# Mutating a minibinder against 7,8-dihydroneopterin aldolase

A proline, the second of two in a row, lies in a loop of 7,8-dihydroneopterin aldolase from Apibacter. That loop, a short helix and nearby strands form the site for a 70-residue minibinder. All structures and binding effects here come from computation, not from experiment.

Target sequence: MEKIKLKNIRIYANHGCMAEEAKIGSFYLINLTVWMDLKMAGLSDNLTDTVNYGDLTNIIKAQMHKRSNLLENIAHRILFEINLQFPTINKAKISVEKINPPVNADLDTVKVTFKKKFN

Starting binder: GLTALEFVRIERRLKRRQFREASDIAANVSPGNARLRERALESVAILGKALEIIEELVPELEEKERRANQ

The two are predicted to dock like this:
């Protein structure tokens, strides 16, 4: 099955449990893959036979500007909204990656990855 | 768990590093790569604002801890 990938969408946002996180913020990387039948779009050259990746990007941006405590909640909200708006998508995979998380450990990023079948 | 002061001090260290890295990219990028330079400059601006907020928070949190320990 064919797919559309949006790679490394970079957004600055204020997620997290700490009150200070609401003020300071962090960079995030979002990666999205959606699977759907794209054979007709390949033949017809019509936008109505595919999903506009600009619309997918706009969903991600809107959800990232709604503050969450957990990366899991962000990932869940994005997948839920994509499923709601694009019933022709068969499944999606999202990763939400927080860059330089302020944890008591030497690590570069923390990333959560969710996959969901939209049946 | 981290105290608010410990958390903000870690953020300060990380944001200072990110700011230096973005500044270095902006200063050293090839003339033909305007998009990379523009993104680096945007990061410098965003991180600069984040660091201003951090620098205000640190003395407030230090004073709060000092008073709590009296």
């Amino acid at each position: 099955m064919e797919k559309i990938k949006l790679k490394n969408i970079r957004i600055y946002a204020n997620h997290g449990c700490m009150a200070e996180e609401a003020k300071i913020g962090s960079f995030y990387l979002i990666n999205l893959t959606v699977w759907m039948d794209l054979k007709m779009a390949g033949l017809s050259d019509n936008l109505t036979d595919t999903v506009n990746y600009g619309d997918l990007t706009n969903i991600i941006k809107a959800q990232m500007h709604k503050r969450s405590n957990l990366l899991e909640n962000i990932a869940h909200r994005i997948l839920f909204e994509i499923n709601l708006q694009f019933p022709t998508i068969n499944k999606a995979k999202i990763s939400v990656e927080k860059i330089n998380p302020p944890v008591n450990a030497d690590l570069d990023t923390v990333k959560v990855t969710f996959k969901k079948k939209f049946n | 768990g981290l105290t608010a002061l410990e958390f903000v001090r870690i953020e300060r260290r990380l944001k200072r590093r990110q700011f230096r890295e973005a500044s270095d990219i902006a200063a050293n990028v090839s003339p033909g790569n305007a998009r990379l330079r523009e993104r680096a400059l945007e990061s410098v601006a965003i991180l600069g604002k984040a660091l201003e907020i951090i620098e205000e928070l640190v003395p407030e949190l230090e004073e709060k801890e000092r008073r709590a320990n009296q």

The proline is target P102. The binder's first helix lies against it and target M18, E20, E21 and N100, while the second runs past target R10, Y12, F27, K23 and I24. Each candidate is made from and compared with the parent sequence, the best design so far. Position numbers refer to the binder.

## Candidate 1

Does S to D at position 43 leave affinity intact? No, predicted affinity actually increases. The serine, on the second helix, hydrogen-bonds to target R10. Aspartate forms a salt bridge instead and also rests against target F27. Matching the arginine's positive charge probably explains the gain. This becomes the parent sequence.

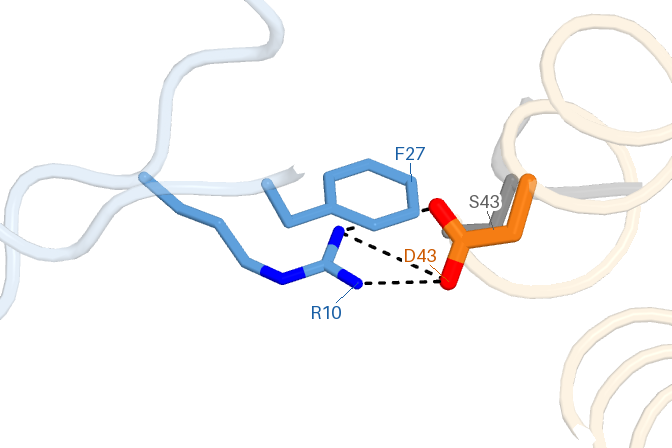
S to D at position 43 beside target R10 and F27, with the old side chain gray, the new one orange and target residues blue. Only one of the repeated predictions is pictured each time, with dashes for its possible hydrogen bonds; only those that persist from model to model count as bonds in the text.

## Candidate 2

Is the variant with A to T at position 4 and L to H at position 47 a stronger binder? No, it is predicted to be weaker. Threonine presses on target E20, which alanine only grazes, and histidine keeps leucine's contact with target F27. However, binder F7 loses target E20, and binder E11 nears the like-charged target E21. Either mutation could be responsible, and neither is kept.

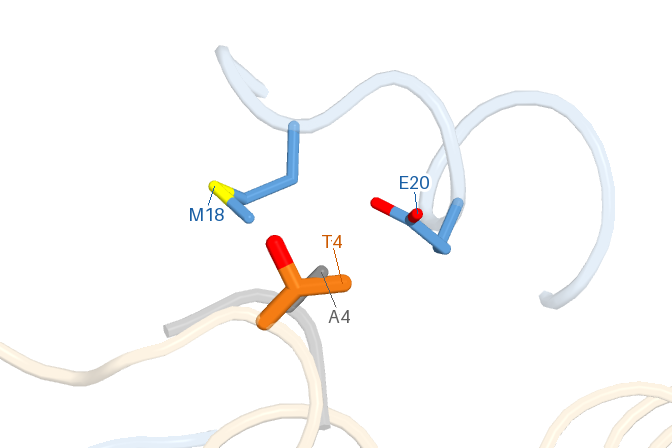
A to T at position 4, with target M18 and E20.

## Candidate 3

If L to P at position 14 were the only difference from the parent sequence, would binding remain the same? No, it is expected to decrease. Leucine lies against target P102, whereas proline touches target N100, and binder E11 and I46 lose contacts too. Proline lacks a backbone NH and may distort the first helix. Leucine stays.

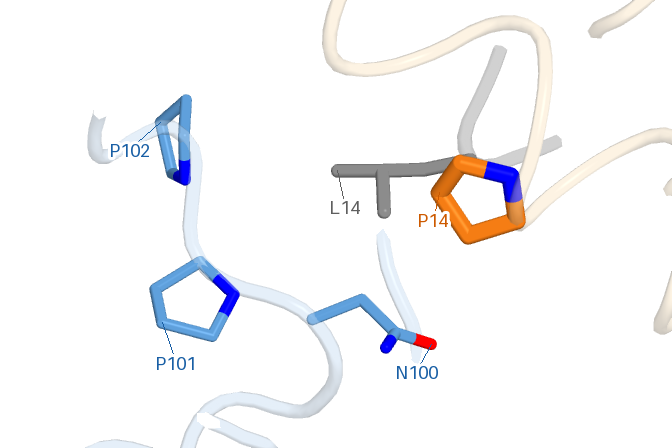
L to P at position 14, with target N100, P101 and P102.

## Candidate 4

What's the verdict on F to L at position 7 with V to L at position 58? Very unfavorable: predicted binding is far weaker. In the parent sequence, binder F7 spans target M18, E20, E21 and P102, while binder V58 has no lasting contact. The candidate cannot be placed reliably on the target, so contacts cannot show which mutation matters. Both are dropped.

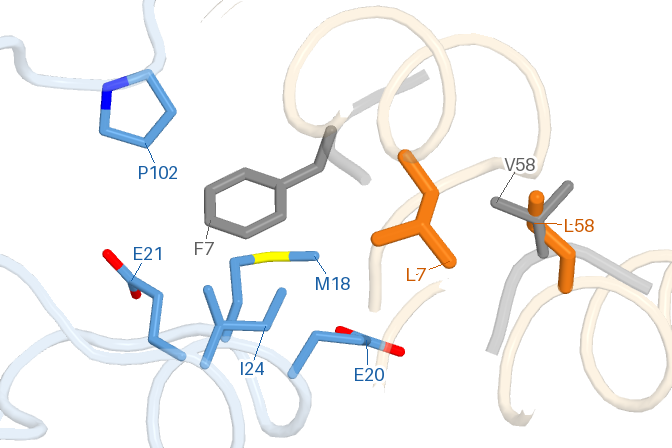
F to L at position 7 and V to L at position 58, overlaid on the parent sequence's pose, with target M18, E20, E21, I24 and P102.

## Candidate 5

Do A to E at position 4, A to G at position 50 and L to F at position 57 make a better binder? No, a poorer one is predicted. Phenylalanine keeps leucine's contacts with target E20 and I24. The new glutamate reaches target M18 and E20, but brings like charges together, and glycine tends to destabilize helices. Repulsion and a looser helix may both contribute. The parent sequence stands.

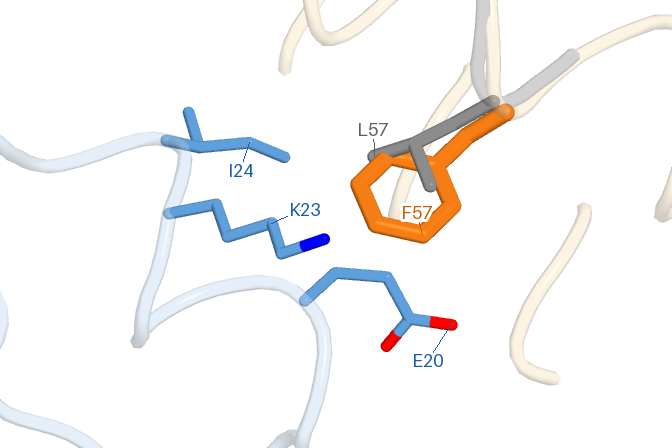
L to F at position 57, with target E20, K23 and I24.

## Candidate 6

Do K to I at position 15, L to F at position 47 and L to G at position 61 leave affinity intact? No, predicted affinity drops sharply. Lysine hydrogen-bonds to the backbone of target G25, which isoleucine's side chain cannot do. Phenylalanine still meets target F27, while glycine gives up a faint contact with target E20. The lost hydrogen bond is a plausible, untested cause. Nothing carries forward.

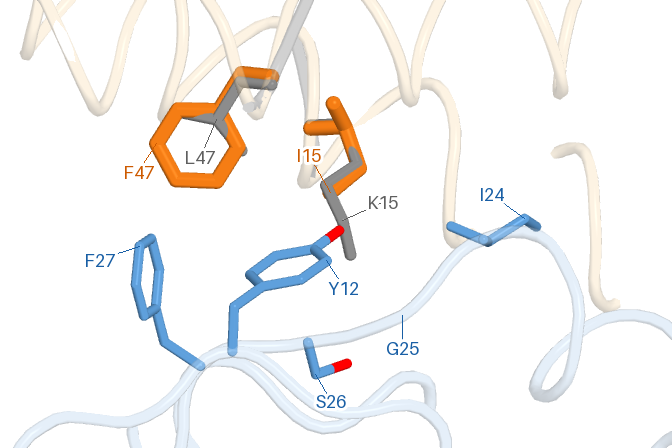
K to I at position 15 and L to F at position 47, with target Y12, I24, G25, S26 and F27.

## Candidate 7

Is the variant with F to V at position 7, R to H at position 17 and A to Y at position 50 a stronger binder? No, it is modelled as much weaker. Valine retains target M18 and P102 but loses E20 and E21, and histidine drops arginine's marginal contact with target N100. Tyrosine meets target Y12, K23 and I24, yet binder L14, Q18 and I53 lose contacts. Its bulk may shift the helices. The candidate is discarded.

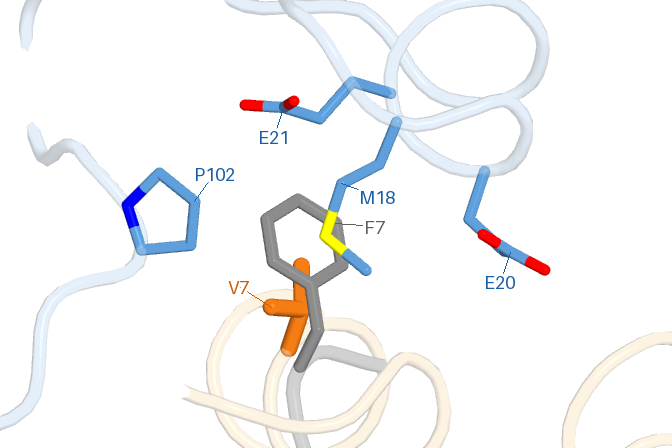
F to V at position 7, with target M18, E20, E21 and P102.

## Candidate 8

With only F to L at position 7 and R to I at position 17, would binding remain the same? No, it is predicted to fall steeply. No dependable binding arrangement emerges. Since arginine only brushes target N100, suspicion falls on the leucine shared with candidate 4, but neither candidate tests it alone. The parent sequence is unchanged.

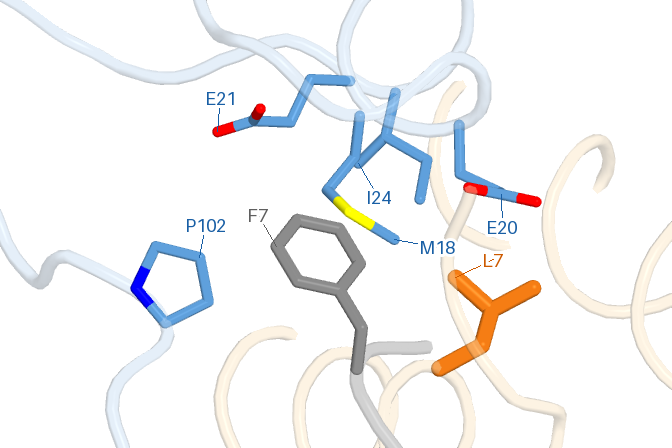
F to L at position 7, overlaid on the parent sequence's pose, with target M18, E20, E21, I24 and P102.

## Candidate 9

What's the verdict on Q to F at position 18 with L to I at position 57? Unfavorable: weaker predicted binding. Phenylalanine trades glutamine's hydrogen bond to target N100 for contact with target F27. Isoleucine keeps target I24 but exchanges E20 for K23, and binder L14 leaves target P102. A loosened hold on the loop may be the cost. Neither mutation is retained.

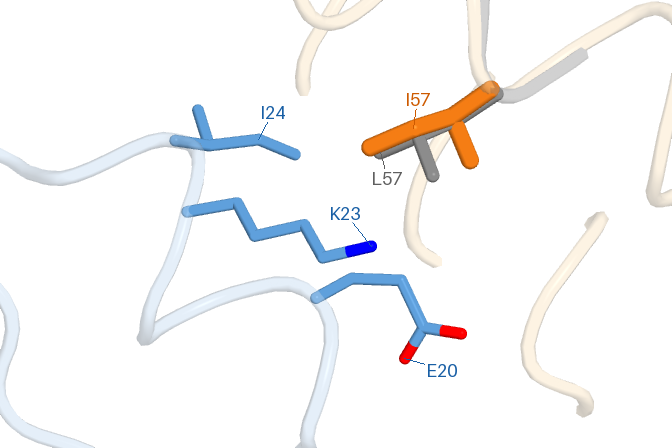
L to I at position 57, with target E20, K23 and I24.

## Candidate 10

Is the version with L to I at position 14 and E to Q at position 38 a better binder? Yes, it is predicted to be better. Isoleucine keeps leucine's contact with target P102 and adds N100, suggesting that its branched shape suits the loop. Position 38 has no consistent target contact either way, although removing its charge could help indirectly. Both mutations enter the parent sequence.

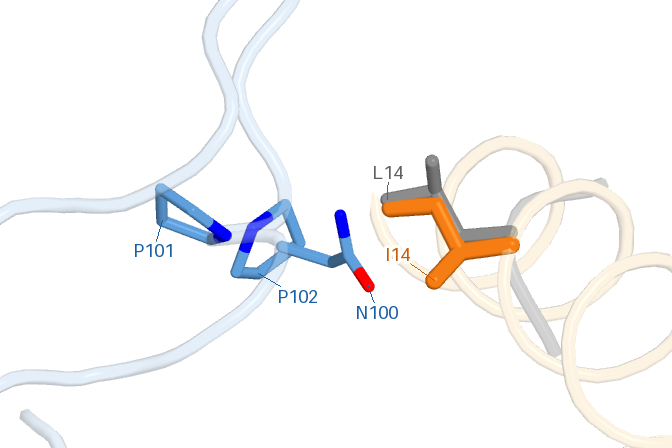
L to I at position 14, with target N100, P101 and P102.

## Candidate 11

Do I to N at position 46 and L to V at position 47 leave affinity intact? Yes, predicted affinity is essentially intact. Asparagine keeps target Y12 but loses F27, which valine still touches and binder Q18 now reaches. This aromatic patch seems to tolerate smaller partners. With no clear gain, the parent sequence stays.

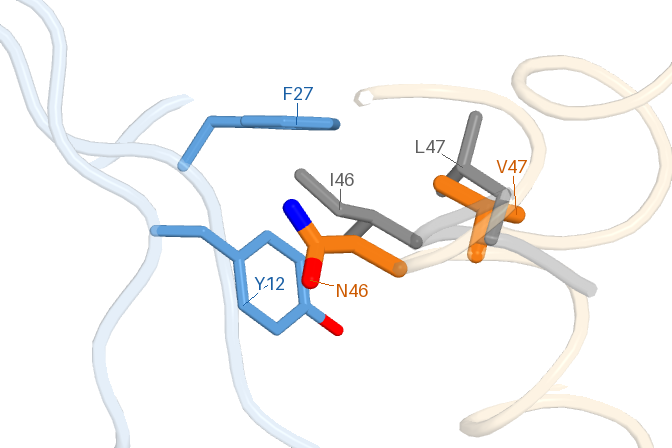
I to N at position 46 and L to V at position 47, with target Y12 and F27.

## Candidate 12

Is the variant with F to L at position 7, L to A at position 36 and L to R at position 61 a stronger binder? Yes, stronger in the prediction. Arginine turns a glancing contact with target E20 into a salt bridge, despite approaching the positive target K23. Leucine holds target M18, E21 and P102 but releases E20, and binder I14 loses target P102. Position 36 stays off the interface.

The salt bridge is the likeliest benefit, though it is not isolated. Leucine at position 7 is evidently workable here, so its effect in candidates 4 and 8 may depend on the accompanying sequence. All three mutations join the parent sequence.

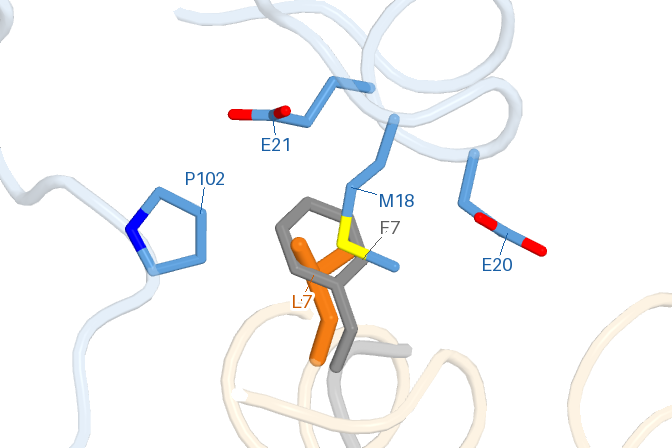
F to L at position 7, with target M18, E20, E21 and P102.

## Candidate 13

With Q to Y at position 18, I to F at position 46 and A to M at position 50, would binding remain the same? No, a large decrease is predicted. Tyrosine moves the hydrogen bond from target N100 to R10, and phenylalanine keeps target Y12 and F27. Methionine spreads across target Y12 and I24 through F27, while binder K15 loses its bond to target G25. Crowding may outweigh the added contact. None is adopted.

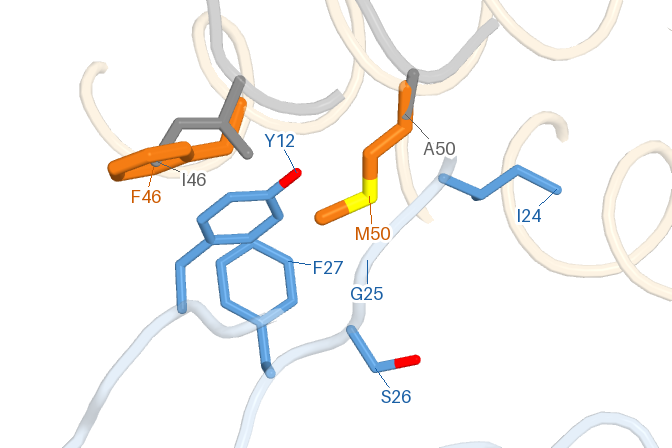
A to M at position 50 and I to F at position 46, with target Y12, I24, G25, S26 and F27.

## Candidate 14

What's the verdict on I to Y at position 14, L to M at position 47 and R to Y at position 61? Unfavorable: computed binding weakens. Position 14 still touches target N100, and methionine adds target Y12 to F27. At position 61, a neutral hydrogen bond replaces the salt bridge with target E20, a plausible cost. Binder D43 and L57 also lose packing. The parent sequence holds.

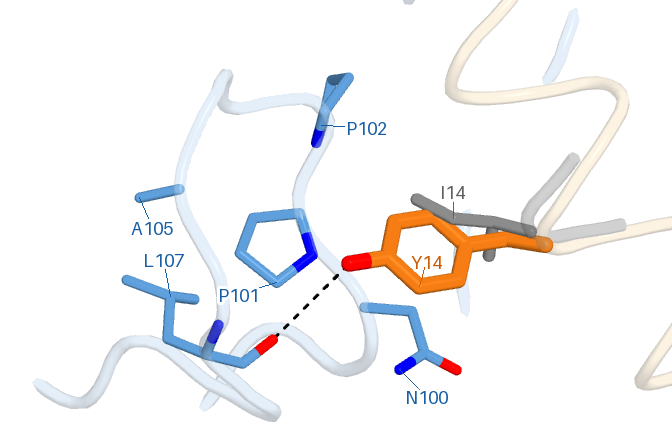
I to Y at position 14, with target N100, P101, P102, A105 and L107.

## Candidate 15

Is the version with I to S at position 10 and A to L at position 50 a better binder? No, it is expected to be far poorer. Isoleucine lies against target P102 and N104, whereas serine scarcely reaches P102. Leucine presses into target Y12 and I24, which alanine only skims. Lost nonpolar cover and added bulk could each hurt. Both are set aside.

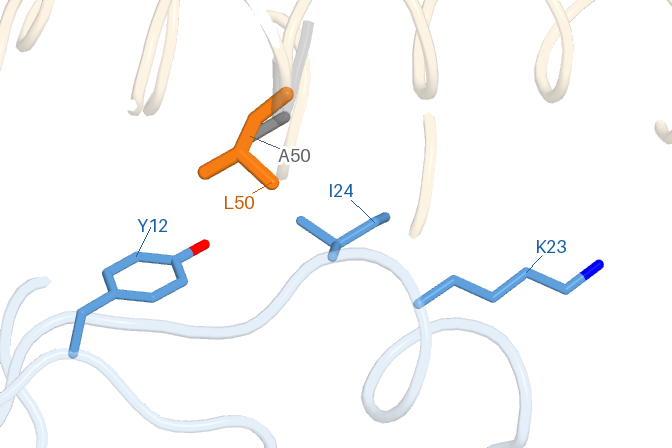
A to L at position 50, with target Y12, K23 and I24.

## Candidate 16

Do I to K at position 14 and A to W at position 50 leave affinity intact? No, predicted affinity plunges. Lysine keeps target N100 and adds hydrogen bonds along that loop, including to the backbone of P101 and V103. Tryptophan meets target Y12, K23 and I24, while binder I53 loses target K23. Each enlargement of position 50 accompanies a large loss, suggesting limited room, though none is tested alone. Neither mutation is kept.

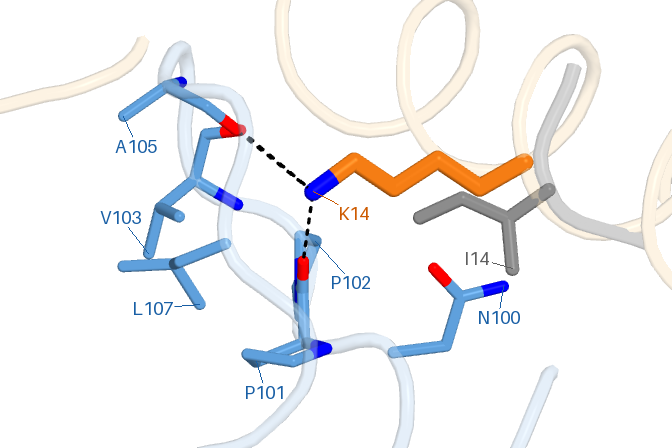
I to K at position 14, with target N100, P101, P102, V103, A105 and L107.

## Candidate 17

Is the variant with V to I at position 44 and L to V at position 47 a stronger binder? No, it is predicted to bind about as well. Position 44 stays clear of the target, and the new valine preserves contact with target F27, joined by binder Q18. As in candidate 11, valine seems sufficient here. The parent sequence remains.

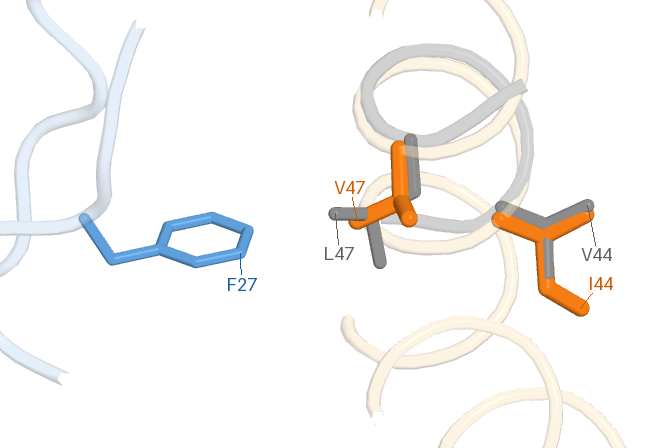
L to V at position 47 and V to I at position 44, with target F27.

## Candidate 18

With A to F at position 4, L to V at position 7 and I to Y at position 10, would binding remain the same? No, it decreases in the model. Phenylalanine reaches target E20, but valine loses target E21. Tyrosine keeps target P102, gives up N104 and hydrogen-bonds to the P101 backbone. Binder E11 and R61 lose packing, so the larger rings may disturb the fit. The candidate is dropped.

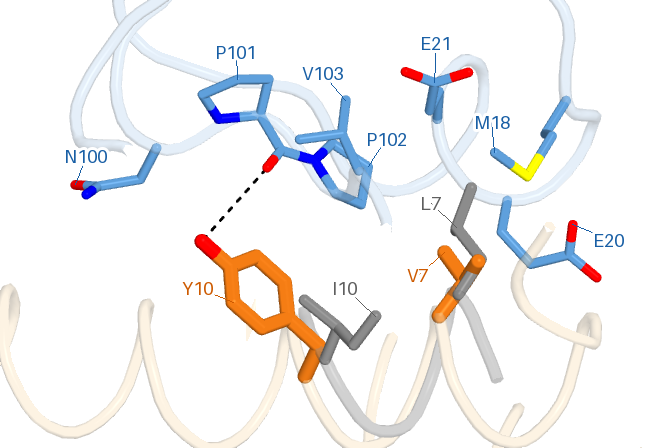
L to V at position 7 and I to Y at position 10, with target M18, E20, E21 and N100 through V103.

## Candidate 19

What's the verdict on L to F at position 7 with I to N at position 14? Unfavorable: weaker binding is predicted. Phenylalanine regains target E20, while asparagine replaces isoleucine's packing on target N100 with a hydrogen bond to its backbone. That bond may not repay the lost nonpolar contact, though the two mutations cannot be separated. The parent sequence is retained.

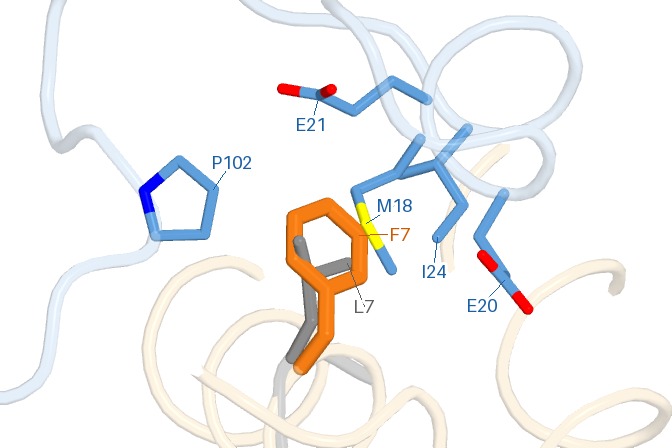
L to F at position 7, with target M18, E20, E21, I24 and P102.

## What this target wants

Candidate 12 is the best overall, with a confidently modelled interface and far better predicted binding than the start. It carries F to L at position 7, L to I at position 14, L to A at position 36, E to Q at position 38, S to D at position 43 and L to R at position 61.

Final binder: GLTALELVRIERRIKRRQFREASDIAANVSPGNARARQRALEDVAILGKALEIIEELVPEREEKERRANQ

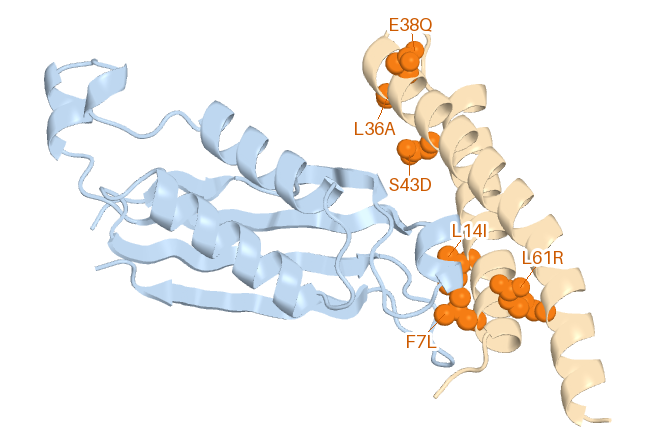
The final complex, with the target pale blue, the binder pale orange and side chains that differ from the start as orange spheres.

The predictions favor nonpolar contacts flanked by complementary charges: binder D43 against target R10, and binder R61 against target E20. Only the aspartate's benefit is shown alone.

On the first helix, they favor binder L7 (in this background) and I10 against target P102, and binder I14 against target N100. Binder K15 and Q18 supply hydrogen bonds to target G25 and N100. On the second, binder I46 and L47 cover target Y12 and F27 and tolerate some shrinking, while binder I53, I54 and L57 cover target K23 and I24.

The predictions disfavor proline at position 14. With less certainty, because the mutations come in groups, they argue against bulk or glycine at position 50, larger residues at position 4, valine at position 7, serine at position 10 and polar replacements at position 14.